Changing a minibinder against an Erythranthe guttata S-protein homolog

The binder covered a stretch of beta strands and their neighbouring loops on the target, an S-protein homolog from Erythranthe guttata. The strands offered aromatic and aliphatic side chains, while the loops carried lysines, aspartates and other polar residues. No binder described here was made or assayed, and all structures and binding effects are computed predictions.

Target sequence: MASEKRKCIITPKYTIYVANSLPSDSPQLRLHCASKDDDLGFHNLTTGQIFKWDFCNSYIQNTLFFCHLWWGSKDRAFVVFSSKHRNECFSHSCYWEADPEGILFDGVYPPQILVKYYDWKNASGI

Starting binder sequence: LSVDAIADMLKGFSLKSKKIFLENSDSLFEQFAAGMSKKERKRLKKLFKDLKETVEREEAAAKAAQ

In silico complex, binder last:
Amino acid sequence: MASEKRKCIITPKYTIYVANSLPSDSPQLRLHCASKDDDLGFHNLTTGQIFKWDFCNSYIQNTLFFCHLWWGSKDRAFVVFSSKHRNECFSHSCYWEADPEGILFDGVYPPQILVKYYDWKNASGI
Amino acid sequence: LSVDAIADMLKGFSLKSKKIFLENSDSLFEQFAAGMSKKERKRLKKLFKDLKETVEREEAAAKAAQ
């Protein structure tokens, strides 16, 4: 899935970051992200590691990426990028951080002011 | 996001990506439904149901072609 430096001809290039800021003595962060045509696979991150990728925003503004994150007995699935809300990624960077309190976001990289967007959920027994 | 916008985005999903989306549908539904009216949530629920039916149909077609 890694590519050479991506070049976007007509539309802006966006970069998505998913970072592990969880305690190093707790379970590693596992993630699985996908979009309409891409399955980015499963990844395990140790504390301080970042999974990142870039893409060209869709010409017709219909790009959607979503991720599922697991932390021990907790998990959360959420949209990490939507063309309709691309303005929240001010520098064309969308930074997400897994923290014990939840999932945090900043529209710049490196992050300046993180805001909690989502709580962790207890993993379903189903 | 509006229900129509979500439908538009999902329309182009590959079978594999639709399946991944549906595996996470409860969480994603809650995220999309935040701030929606009861009427809009009903429409969103129908959209997810229709997507599931579409995936079932596409999987059956893919299996038949093997």

The 66-residue minibinder met this surface with its first two helices and the loop between them. Helix 1 lay by the target's Asn62, Leu64 and Lys84, the loop by Ser35 and Lys36, and helix 2 ran from Asp39 across Phe66 to Tyr118. A script chose each change and applied it to the best design so far.

Consider the first trial, L28F, in helix 2. Relative to the starting design, predicted affinity was lowered. The binder's Leu28 had rested against the target's Phe66 and Phe78, whereas the variant could not be placed reliably on the target. An aromatic ring might seem a natural partner for these phenylalanines, but it may have been too bulky or rigid for the space.

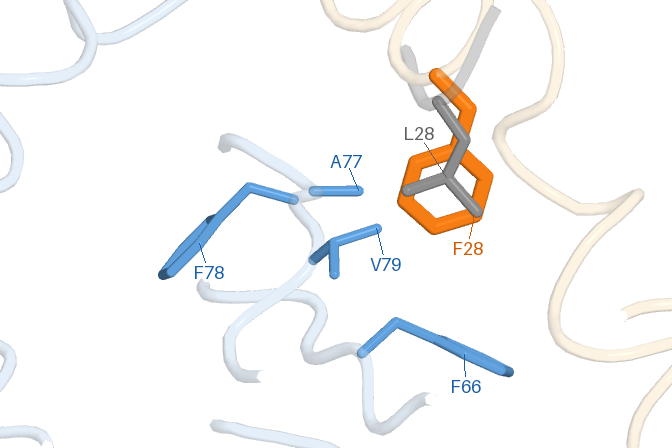
L28F beside the target's Phe66 and Phe78, with the old side chain in gray, the new one in orange and target residues in blue. Here and below, any dashes link polar atoms that lie close in one sampled model; the text follows the consensus of the predictions, so the two can differ.

After S27V in trial 2, predicted affinity for the target was reduced. Ser27, on binder helix 2, had touched the target's Ala77. Valine removes a hydroxyl and adds a branch close to the backbone, which helices tolerate less well than most hydrophobic side chains. Its contacts could not be read, because the modelled complex was uncertain.

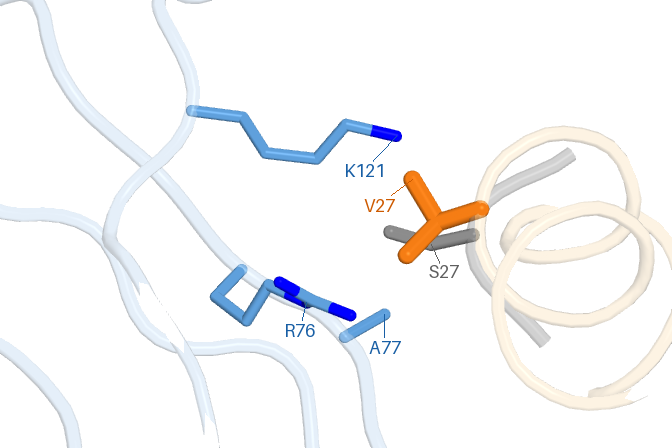
S27V, laid onto the earlier design's pose, near the target's Arg76, Ala77 and Lys121.

In trial 3, F13I seemed unfavorable to predicted binding. From the binder's loop, Phe13 had reached the target's Ser35, Lys36, Leu64 and Phe66. Isoleucine kept the hydrophobic character but gave no dependable binding position, suggesting that the breadth of the flat ring mattered.

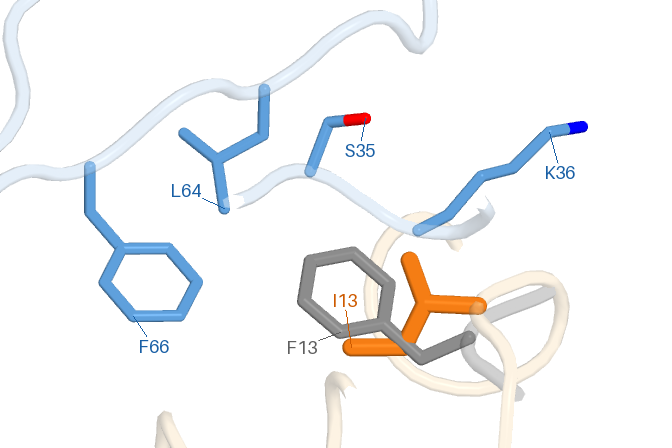
F13I, laid onto the earlier design's pose, with the target's Ser35, Lys36, Leu64 and Phe66.

The F13P variant of trial 4 probably bound less strongly too, according to the prediction, and its position was again unresolved. Proline cannot reach as far as phenylalanine. It also restricts the backbone, here right beside the binder's Ser14, which had hydrogen-bonded to the backbone of the target's Lys36.

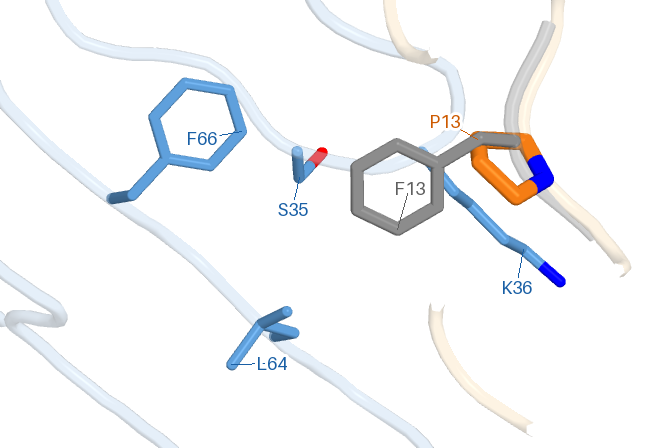
F13P, laid onto the earlier design's pose, with the target's Ser35, Lys36, Leu64 and Phe66.

For I20L, in trial 5, the computed affinity declined from that of the best design so far. Ile20, on binder helix 2, had nestled among the target's His32, Ala34, Asp39 and Phe66. Leucine is the same size but branches farther out, and with it the complex became doubtful. The site may have been selective for shape.

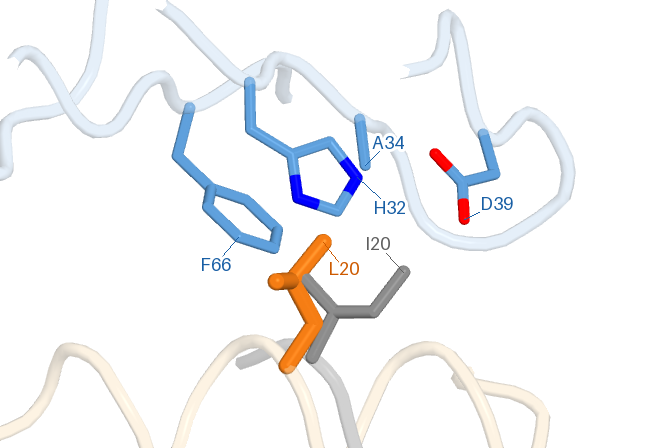
I20L among the target's His32, Ala34, Asp39 and Phe66.

Consider next S17V, in trial 6, which lowered predicted affinity. Near the start of binder helix 2, Ser17 had hydrogen-bonded to the backbone of the target's Ser35 and Lys36. Valine is larger and has no hydroxyl, so it could both crowd that backbone and leave it without a partner. No trustworthy arrangement emerged to check this against.

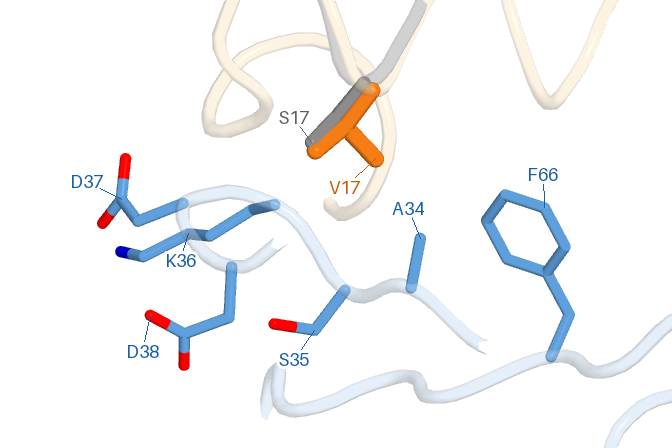
S17V, laid onto the earlier design's pose, beside the target's Ser35, Lys36 and Phe66.

Predicted affinity after I20A, in trial 7, was reduced, and the binder's placement was unclear. Alanine would leave much of the space between the target's His32, Ala34 and Phe66 empty. Together with the leucine result, this suggested that the position needed both the volume and the shape of isoleucine.

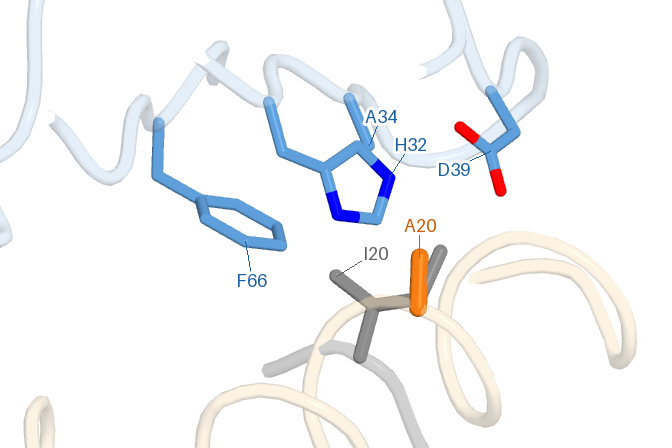
I20A among the target's His32, Ala34, Asp39 and Phe66.

It seemed from the prediction that L10M, in trial 8, was unfavorable to binding. Leu10, on binder helix 1, had made no consistent contact with the target, yet the variant could not be positioned with any certainty. The contacts did not explain this result.

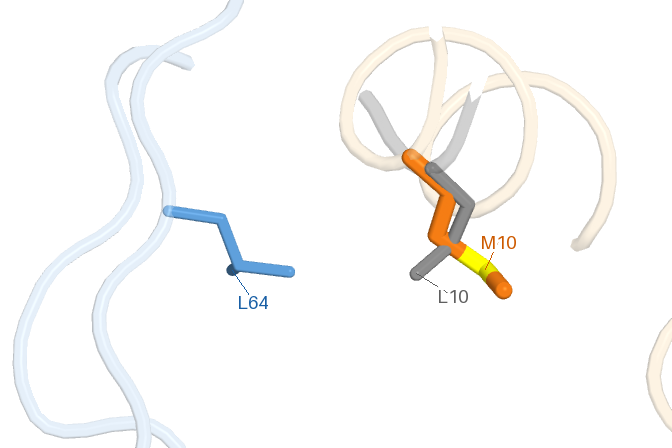
L10M with the target's Leu64.

The F13L variant of trial 9 was expected to bind less strongly, and it too lacked a well-defined position. Leucine is a common stand-in for phenylalanine, but apparently could not replace a ring stretching from the target's Lys36 to Phe66. The starting design remained the best design so far.

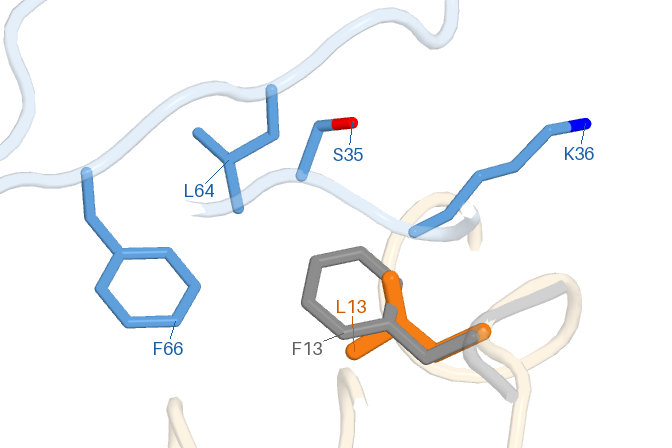
F13L, laid onto the earlier design's pose, with the target's Ser35, Lys36, Leu64 and Phe66.

For M9H, in trial 10, the predicted affinity showed a large improvement. Met9, on binder helix 1, had lain against the target's Asn62, Leu64 and Lys84. Histidine kept those contacts and added a hydrogen bond to the target's Ser82. Its ring offers both a contact surface and polar nitrogens, which plausibly suited this partly polar spot.

Elsewhere, the binder's Asp8 gained a salt bridge with the target's Lys84, and the binder's Ser27 gained a hydrogen bond to the backbone of the target's Ala77. The benefit may therefore have included a better seating of both helices. M9H was carried forward.

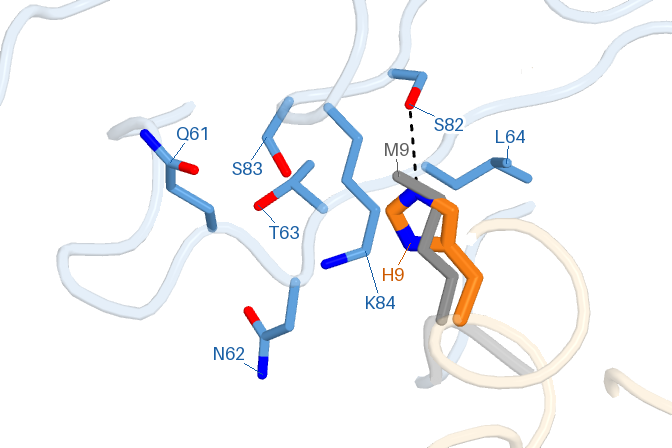
M9H with the target's Asn62, Leu64, Ser82 and Lys84.

Consider F13E, in trial 11. Relative to the best design so far, predicted affinity was sharply lowered. The binder's Phe13 had been touching the target's Lys36 and Phe66, and with glutamate no credible complex was obtained. Any attraction to the lysine apparently failed to make up for the missing ring, a loss shared by every replacement tried here.

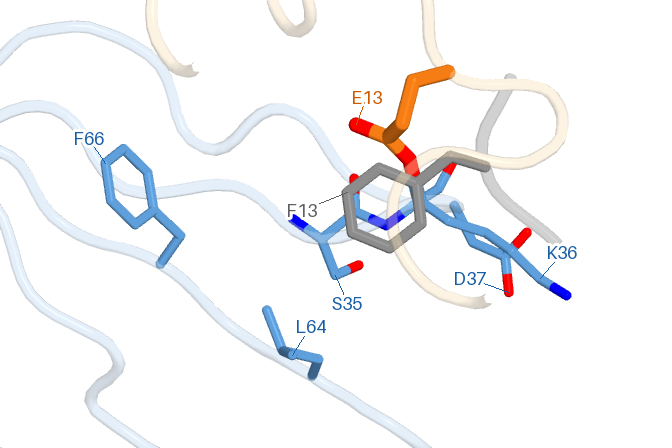
F13E with the target's Lys36, Asp37, Leu64 and Phe66.

After N24Y in trial 12, predicted affinity was improved. Asn24, on binder helix 2, had hydrogen-bonded to the target's His68 and touched Ala77. Tyrosine instead hydrogen-bonded to His32 and lay against His32, His68 and Trp70. A long aromatic side chain with a polar tip probably suited this cluster of rings better than a short amide. The binder's Gln31 lost its contact and backbone hydrogen bond with the target's Val79, but the balance was favorable, and N24Y was kept alongside M9H.

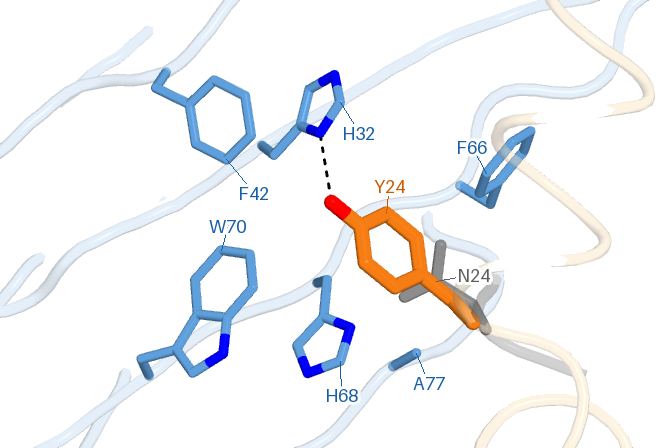
N24Y with the target's His32, His68, Trp70 and Ala77.

In trial 13, S17T seemed unfavorable to predicted binding. Threonine preserved the serine's hydrogen bonds to the backbone of the target's Ser35 and Lys36, and added contact with Ser35 and Phe66. On helix 1, however, the binder's Asp8 lost its salt bridge to the target's Lys84, and His9 lost its hydrogen bond to the target's Ser82. The extra methyl may have nudged the binder out of place. Since valine had also fared poorly, a hydroxyl did not seem enough to excuse a branch here.

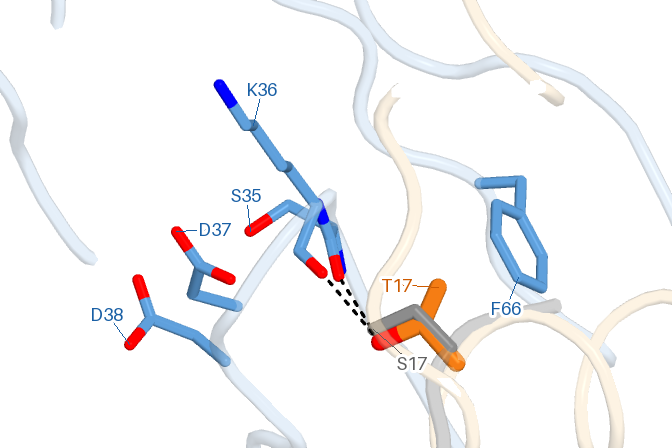
S17T with the target's Ser35, Lys36 and Phe66.

The Q31N variant of trial 14 probably bound more strongly, going by the prediction. Gln31, on binder helix 2, had touched the target's Phe78 and Tyr118 and hydrogen-bonded to the latter. Asparagine still touched both, but its hydrogen bonds went to the target's Arg76 and the backbone of Ala77. One methylene shorter, it may have held its amide at a better distance for these partners, with less flexibility to lose. Q31N was carried forward with M9H and N24Y.

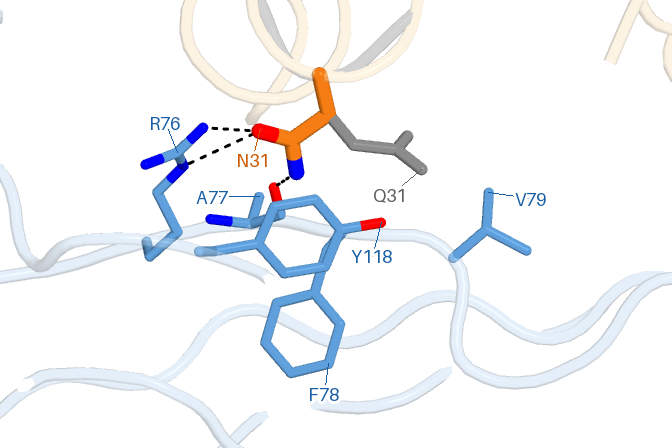
Q31N with the target's Arg76, Ala77, Phe78 and Tyr118.

For S27D, in trial 15, the computed affinity declined. Like serine, aspartate hydrogen-bonded to the backbone of the target's Ala77. It also touched Arg76 and formed a salt bridge with the target's Lys121, as did the binder's Glu30, while the binder's Tyr24 gained contact with Ala77. But the new charge sat close to the target's Asp75, and the binder's Asn31 exchanged its hydrogen bonds to Arg76 and Ala77 for one to Tyr118. Repulsion and this rearrangement probably outweighed the gains. With valine also unfavorable, the site seemed to prefer something small, polar and neutral.

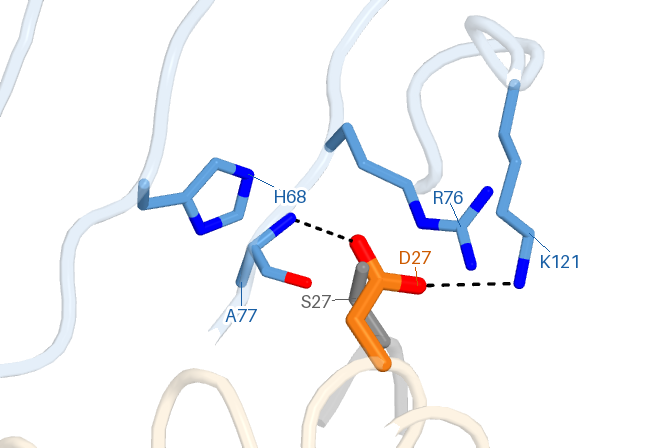
S27D with the target's Arg76, Ala77 and Lys121.

Consider F21A, in trial 16, which lowered predicted affinity. Phe21, on binder helix 2, had leaned on the target's Phe66, which alanine only grazed. The binder's Asn31 gained a hydrogen bond to the backbone of the target's Val79, but at the other end Leu1 lost contact with the target's Ser82, and Ala5 and Asp8 with Lys84. The ring may thus have helped position helix 1 as well as covering Phe66.

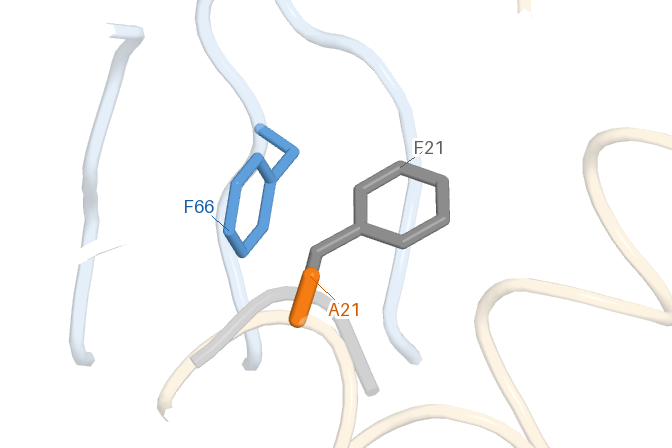
F21A beside the target's Phe66.

The best design overall combined M9H, N24Y and Q31N. It was predicted to bind far better than the starting design, and its interface was modelled with confidence.

Final binder sequence: LSVDAIADHLKGFSLKSKKIFLEYSDSLFENFAAGMSKKERKRLKKLFKDLKETVEREEAAAKAAQ

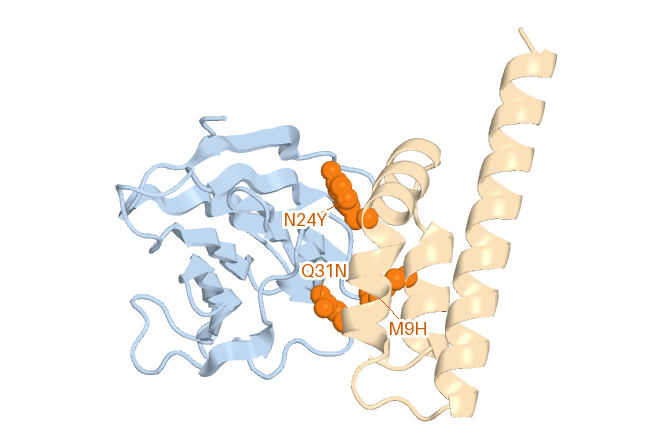
The whole final complex, with the target in pale blue, the binder in pale orange and the side chains that differ from the start as orange spheres.

The predictions favored a hydrophobic centre around the target's Phe66, supplied by the binder's Phe13, Ile20, Phe21 and Leu28. Around it they favored polar groups of the right reach: histidine at binder position 9 for the target's Ser82, tyrosine at 24 for His32, His68 and Trp70, and asparagine at 31 for Arg76 and Ala77. Small serines suited binder positions 17 and 27, where they met the target's backbone. The binder's Ser14 also bonded to that backbone, and its Asp8 and Lys16 paired with the target's Lys84 and Asp39, although these residues were never varied.

The predictions argued against removing the ring at binder position 13 or 21, shrinking or reshaping Ile20, enlarging Leu28, swapping Leu10 for methionine, putting a branched side chain at 17 or 27, and placing a negative charge near the target's Asp75. They tended to favor a new contact only when the rest of the interface stayed largely in place.